Mutating a nanobody against a thioredoxin domain protein

The target is a thioredoxin domain-containing protein from Betaproteobacteria: MSNRLMSNLLVACLCAEWCDTCRKYRPDFVALGQEFSQHRFVWIDIEDQGDLVIDIEIENFPTLLVAQGSRLLFAGTMLPHIGHLRRLLQTLDESAVPQVGELSPVELAAFHTLAAQLDRGKA

The starting nanobody: QVQLQESGGGLVQPGGSLRLSCAASGTISRNKFMGWYRQAPGKERELVASISSGGRAYYAESVEGRFTISRDNVKNTLYLQMNSLKPEDTAMYYCRDHGYGSWGQGTQVTVSS

Predicted complex (target, then binder):
């Protein structure tokens, strides 16, 4: 059952091209998407796609969203080492426990909206 | 309707200082990055500095250590303190609200002789 929860996940990274951390993280994010090819990895530039993230408070980069459909499994800032995201995805495969408990209702609503918008845009 | 009004530009000698201000009316300051950008003639507009609603700042490499971005969320005002100015800092400087993509009209900074 855990493999089904890990299948067809949306994994979105919110970042900015002008941020050095983001430029270094992006190749690792792309490579991880090839490793987890059952999931949809999406890179969101907060300048190019500002309308998608207009209601999301972004304090630091990278900011990650992991969802199944519109259901949030993770939302928030992550340390910029790809092993953290890899470990999160492996943990979700073993246990279907969402990791969004520290977000306010406003933050949760903003990430739910983003997840829904990205789900409607899937090919 | 978000309006951004920059001020504080001018002519200054190399090594001098300027402080830019950006007054925002109707701005959504609580959950968006705001930033200062600049455009020199014949060049693309580039980010100079960006700041989160919580005060975390990011800088272009060319200005780090010389420029300081700050914001006042009560007054809805964004600032750029520019020290140790160089001729290559000459540009039109723009304030931007990243969420809406809105730009001000700009304020000219000229560093010469």
């Amino acid at each position: 059952m855990s493999n089904r929860l890990m299948s067809n996940l949306l994994v979105a990274c919110l970042c900015a091209e002008w941020c050095d951390t983001c430029r270094k993280y992006r190749p690792d994010f792309v490579a991880l998407g090839q490793e987890f090819s059952q999931h949809r990895f999406v890179w969101i530039d907060i300048e190019d796609q500002g309308d998608l993230v207009i209601d999301i408070e972004i304090e630091n980069f990278p900011t990650l969203l992991v969802a199944q459909g519109s259901r949030l499994l993770f939302a928030g800032t992550m340390l910029p080492h790809i092993g953290h995201l890899r470990r999160l995805l492996q943990t979700l495969d073993e246990s279907a426990v969402p990791q969004v408990g520290e977000l306010s209702p406003v933050e949760l609503a903003a990430f739910h909206t983003l997840a829904a918008q990205l789900d409607r845009g899937k090919a | 309707q978000v309006q951004l009004q920059e001020s504080g530009g001018g002519l200054v000698q190399p090594g001098g200082s300027l402080r830019l201000s950006c007054a925002a009316s109707g701005t959504i300051s609580r959950n968006k990055f705001m930033g200062w950008y600049r455009q020199a003639p014949g060049k693309e507009r580039e980010l100079v500095a960006s700041i989160s609603s919580g005060g975390r700042a990011y800088y272009a490499e060319s200005v780090e250590g010389r420029f300081t971005i700050s914001r006042d969320n009560v007054k809805n005002t964004l600032y750029l303190q520019m020290n140790s100015l160089k001729p290559e800092d000459t540009a039109m400087y723009y304030c931007r609200d990243h969420g809406y993509g809105s730009w001000g009209q700009g304020t000219q900074v000229t560093v010469s002789s």

The site is mostly loop, with a hydrophobic patch (target W18, I46, I54, I58, F61), acidic E47, E57 and E59, and polar N60. Target G50 and D51 are helical. Numbering is sequential along each chain, with no antibody scheme. All structures and binding changes here are computed predictions, not observations. Each round mutates the best nanobody so far, the incumbent, and is compared with it.

1. The way I see it, F33Y/S53D/R56K is a predicted loss for binding. In the incumbent, F33 sits against target W18, I46, I58 and F61, S53 hydrogen-bonds to target E57, and R56 to target N60. The mutant has no reliable docked structure. Putting aspartate beside a glutamate is one suspect, but the effects can't be separated.

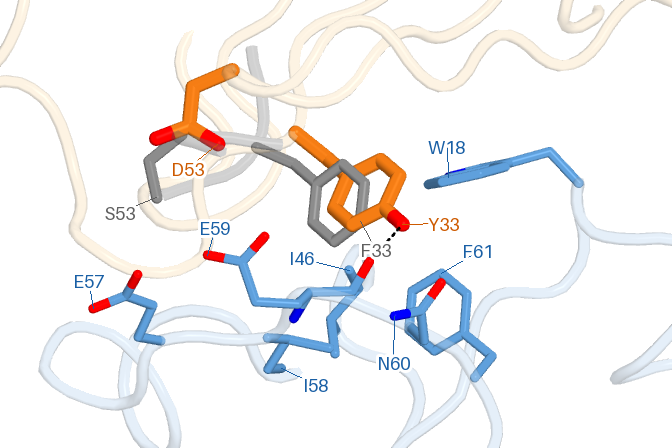
F33Y and S53D near target W18, E57 and F61, with old side chains gray, new ones orange and target residues blue. Here and below, any dashes link polar atoms that lie close in one sampled model; the discussion ignores those that don't recur across predictions.

2. The outcome of Y100D is a computed loss of binding. Y100, in CDR3, rests on target I54, and the mutant's placement is uncertain. A short, charged side chain probably can't cover an isoleucine as the ring does.

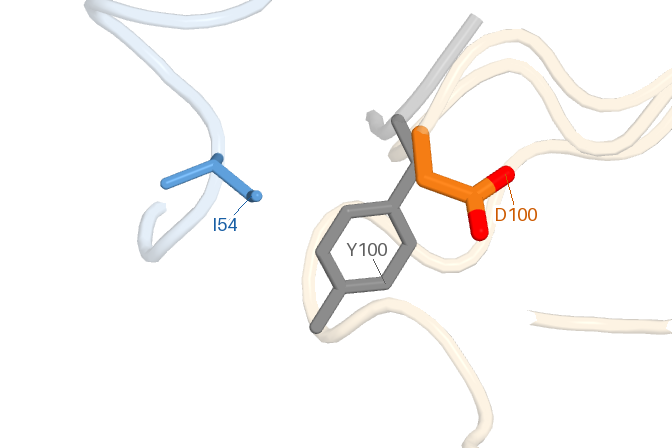
Y100D beside target I54.

3. After F33Y alone, the predicted affinity is lower. The only addition to this CDR1 ring is a hydroxyl, yet the complex no longer models convincingly. I infer that the hydrophobic patch has little room or no partner for it.

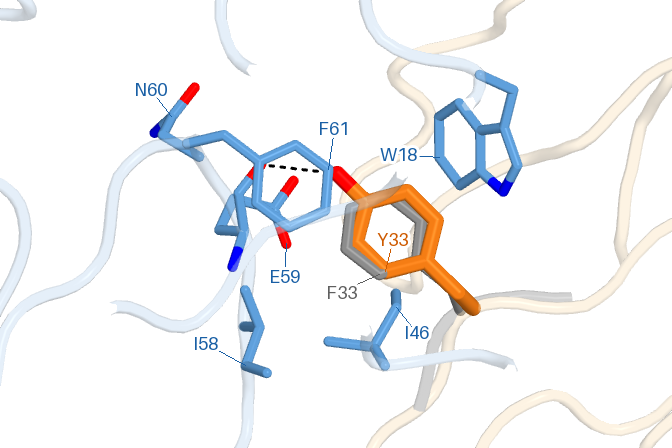
F33Y among target W18, I46, I58 and F61.

4. Following S52R/G55H/H98K, the modelled complex shows impaired binding. The incumbent's S52 and H98 hydrogen-bond to target E59 and E47 respectively, while G55 only grazes E59. Positive charge sounds attractive here, but no dependable arrangement emerges, perhaps because the new side chains don't fit.

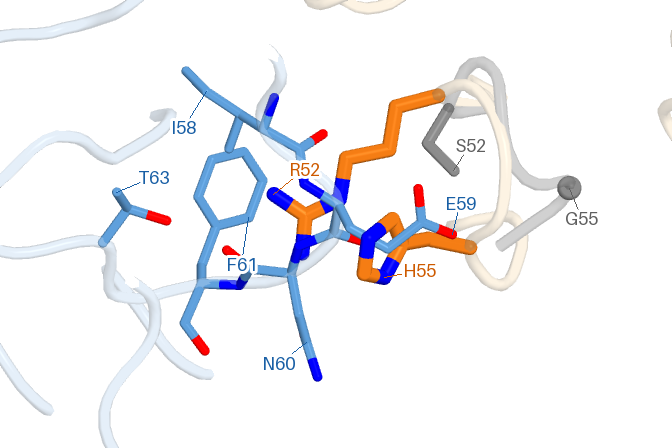
S52R and G55H near target E59 and N60, with the variant overlaid on the earlier pose.

5. From what the model says, F33L/R56N/Y58T likely has no effect on binding. L33 keeps only target I58. T58 keeps target W18 but loses the tyrosine's contacts with C19, N60 and F61. Meanwhile N56 trades target N60 for hydrogen bonds to E59, and binder R30 gains a salt bridge to target D55. Polar gains may offset lost packing. The incumbent stays.

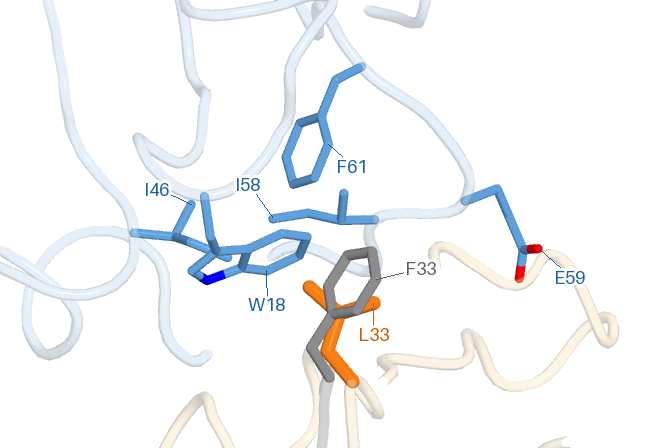
F33L facing target W18, I46, I58 and F61.

6. Following R30P/F33P/S50N, this binder is expected to bind much less tightly. R30 only brushes target E57, but F33 covers the hydrophobic patch and S50 touches target W18. The mutant can't be placed with confidence. Besides removing the ring, the prolines may distort CDR1.

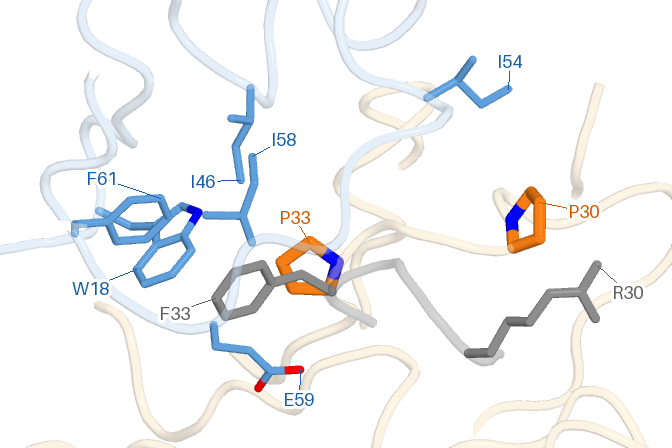
F33P and R30P near target W18, I54, I58 and F61.

7. To my eye, S53M/R96N/G99L is a loss for predicted binding. It removes the S53 hydrogen bond to target E57 and the charge that R96 pairs with target E47. It also adds bulk where G99 skims target G50, D51 and I54. Any of these could matter, and the resulting geometry is unresolved.

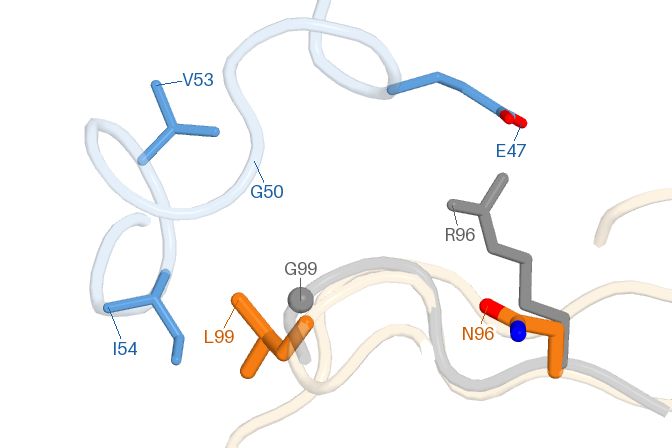
G99L and R96N near target E47, G50 and I54, superimposed on the earlier pose.

8. The outcome of G54H/R56K/Y58L is a modelled loss of binding. These CDR2 positions supply a backbone hydrogen bond from G54 to target E59, bonds from R56 and Y58 to target N60, and the Y58 ring against target W18, C19 and F61. With no trustworthy mutant structure, I can't apportion blame.

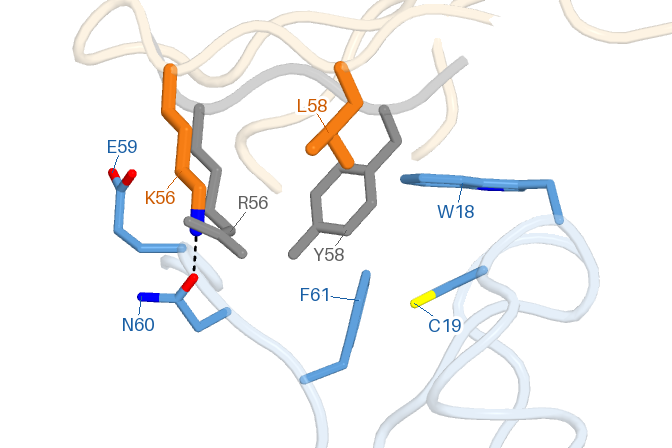
Y58L and R56K near target W18, C19, N60 and F61.

9. After F33E/Y58P/Y100H, the computed affinity is far lower. Aromatic packing on target W18, F61 and I54 is disturbed all at once, and the model finds no clear docking. A carboxylate at binder 33, facing hydrophobic residues on an acidic site, looks especially costly.

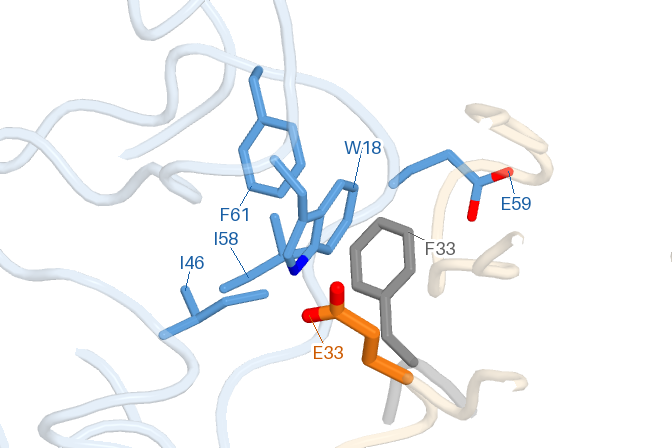
F33E near target W18, I46, I58 and F61, with the variant placed on the earlier pose.

10. Following K32R/G54N, the complex shows impaired binding in the prediction. Binder K32 leans on target I54, and binder G54 bonds through its backbone to target E59. One mutation preserves charge and the other gives a glycine a side chain, but the mutant's position is too uncertain to tell their effects apart.

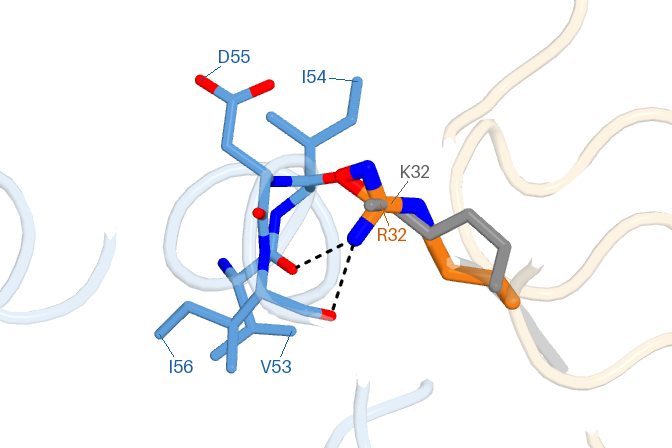
K32R beside target V53, I54 and D55.

11. According to the model, R56N/Y58F likely enhances binding. F58 keeps the packing on target W18, C19 and F61 while giving up the hydrogen bond to N60. N56 leaves target N60 for the backbone of E59, and binder S53 picks up a bond to E59 too. So the N60 bonds seem dispensable. This pair becomes the incumbent.

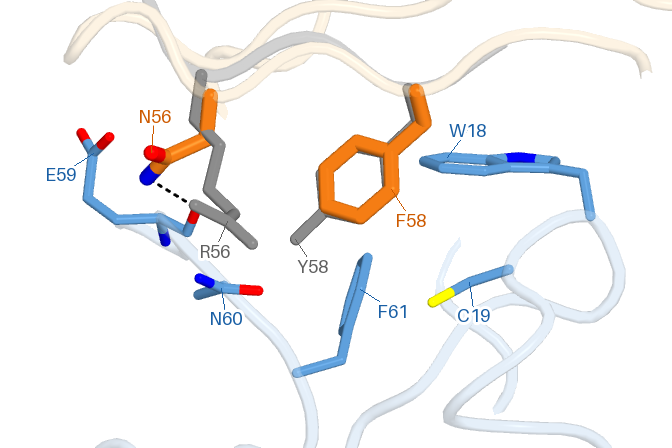
Y58F and R56N near target W18, E59, N60 and F61.

12. Following S52T/S53K/H98V, this binder is predicted to bind more tightly. T52 retains the hydrogen bond to target E59, while K53 swaps its own for a salt bridge to target E57. V98 gives up target W18 and a hydrogen bond to E47, lying against I46 and E47 instead. Binder R30 also pairs with target E57, and binder N31 reaches target I54 and the V53 backbone. Better charge matching plausibly contributes, and all three mutations carry forward.

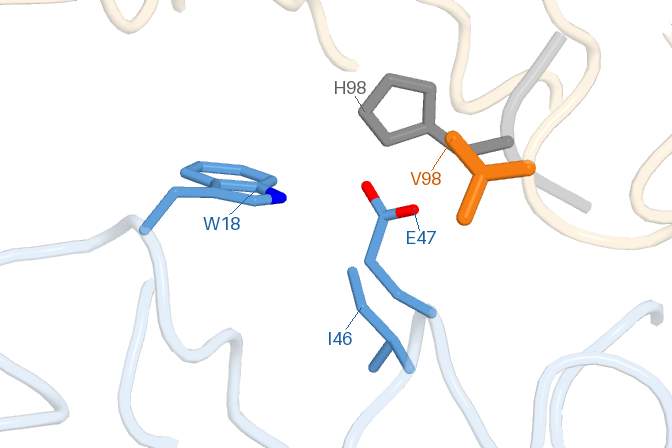
H98V near target W18, I46 and E47.

13. The way I read it, G54A is a predicted loss for binding. The backbone bond to target E59 survives, but binder R30 loses target E57 and binder N31 loses the target V53 backbone. Even a methyl may strain this CDR2 turn and shift the fit, which would be consistent with rounds 8 and 10.

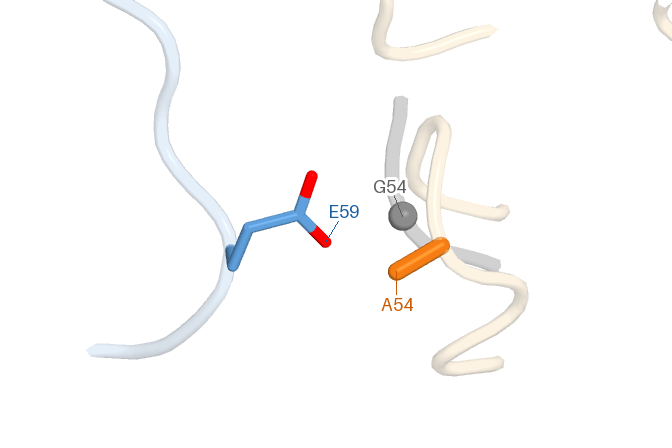
G54A beside target E59.

14. The outcome of R30K/F58V/Y100F is a large computed loss of binding. In the incumbent, R30 pairs with target E57 and touches D55 and V106, F58 lies on target W18 and F61, and Y100 on target I54. The mutant gives no credible complex. Shrinking F58 is the least conservative change, though threonine there was tolerated in round 5's combination.

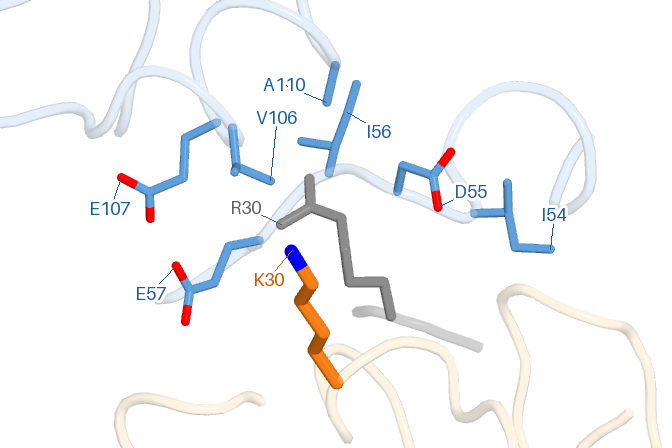
R30K near target D55, E57 and V106.

15. After F33K/G54V/Y100L, the expected affinity is much lower. This puts a charge at the hydrophobic patch, a branched side chain on the turn bonded to target E59, and leucine in place of the ring on target I54. The docking is ambiguous, but each position has already suffered from a single mutation.

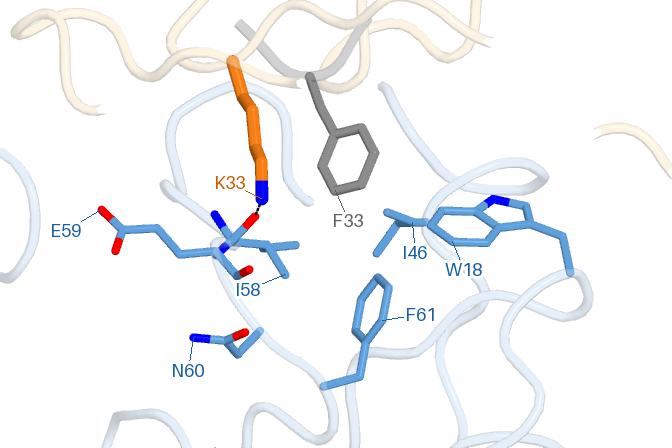
F33K among target W18, I46, I58 and F61.

16. Following T52N/N56M/F58K, the modelled complex shows severely impaired binding. Both T52 and N56 hydrogen-bond to target E59, and methionine's side chain can't stand in as a donor. Lysine also replaces the ring on target W18 and F61. No firm structure results, presumably because polar and hydrophobic contacts are disrupted together.

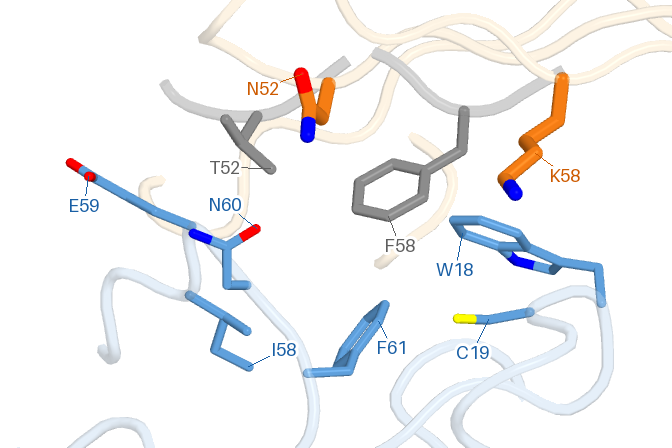
F58K and T52N near target W18, E59 and F61.

17. From what the model says, K32R likely enhances binding by a large margin. K32 has no stable contact by now, whereas R32 lies along target I54 and hydrogen-bonds to its backbone, probably helped by arginine's reach. Binder G99 gains a backbone bond to target E47, although binder R30 loses its salt bridge and N31 its bonds to the target backbone. R32 is kept. Round 10's loss may therefore reflect G54N or the earlier background.

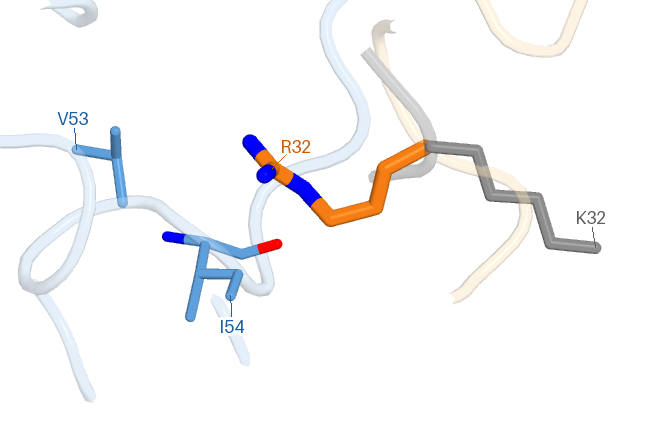
K32R beside target V53 and I54.

18. Following I28T/S50A/A57T, this binder is predicted to hold the target more tightly. Binder positions 28 and 57 make no lasting contact before or after. A50 only grazes target W18, which S50 sat against, and binder V98 comes off target E47. The contacts don't explain the gain, but the set is kept.

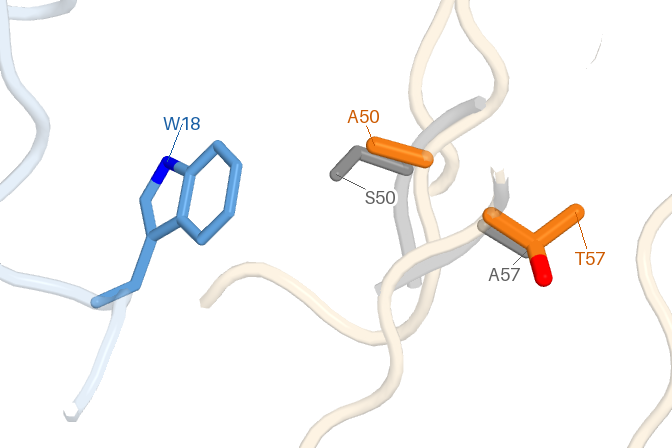
S50A and A57T with target W18.

The best design overall is round 18's, with a confidently modelled interface and far better predicted binding than the start. It carries I28T/K32R/S50A/S52T/S53K/R56N/A57T/Y58F/H98V: QVQLQESGGGLVQPGGSLRLSCAASGTTSRNRFMGWYRQAPGKERELVAAITKGGNTFYAESVEGRFTISRDNVKNTLYLQMNSLKPEDTAMYYCRDVGYGSWGQGTQVTVSS

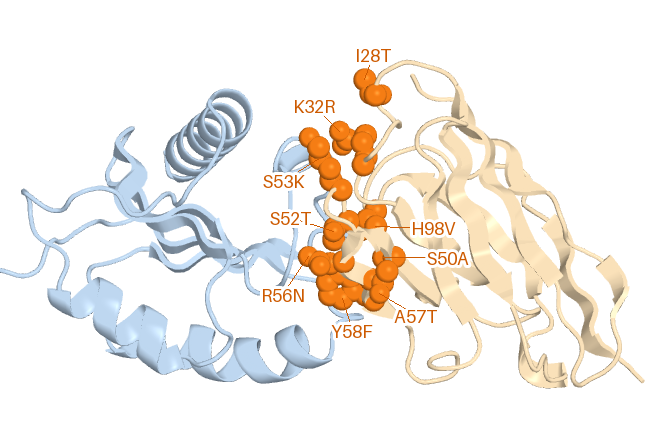
The final complex, with the target pale blue, the binder pale orange and side chains that differ from the start as orange spheres.

So what does this target want? The predictions favor hydrophobic cover for its W18/F61 patch, from phenylalanines at binder 33 and 58, with framework L47 on target W18 and V98 on target I46. Tyrosine at binder 100 covers target D51 and I54.

They also favor partners for the glutamates. Target E47 takes binder R96, Y37 and the G99 backbone, and target E57 takes K53. Target E59 takes small polar side chains, T52 and N56, plus the G54 backbone. Arginine at binder 32 gives the clearest single predicted gain, though its contact is not evident in the final model.

The single mutations argue against a hydroxyl on the binder's F33 ring, aspartate at 100, and even alanine at 54. Charges or prolines at binder 33 and 58 also look best avoided, although that evidence comes only from combinations.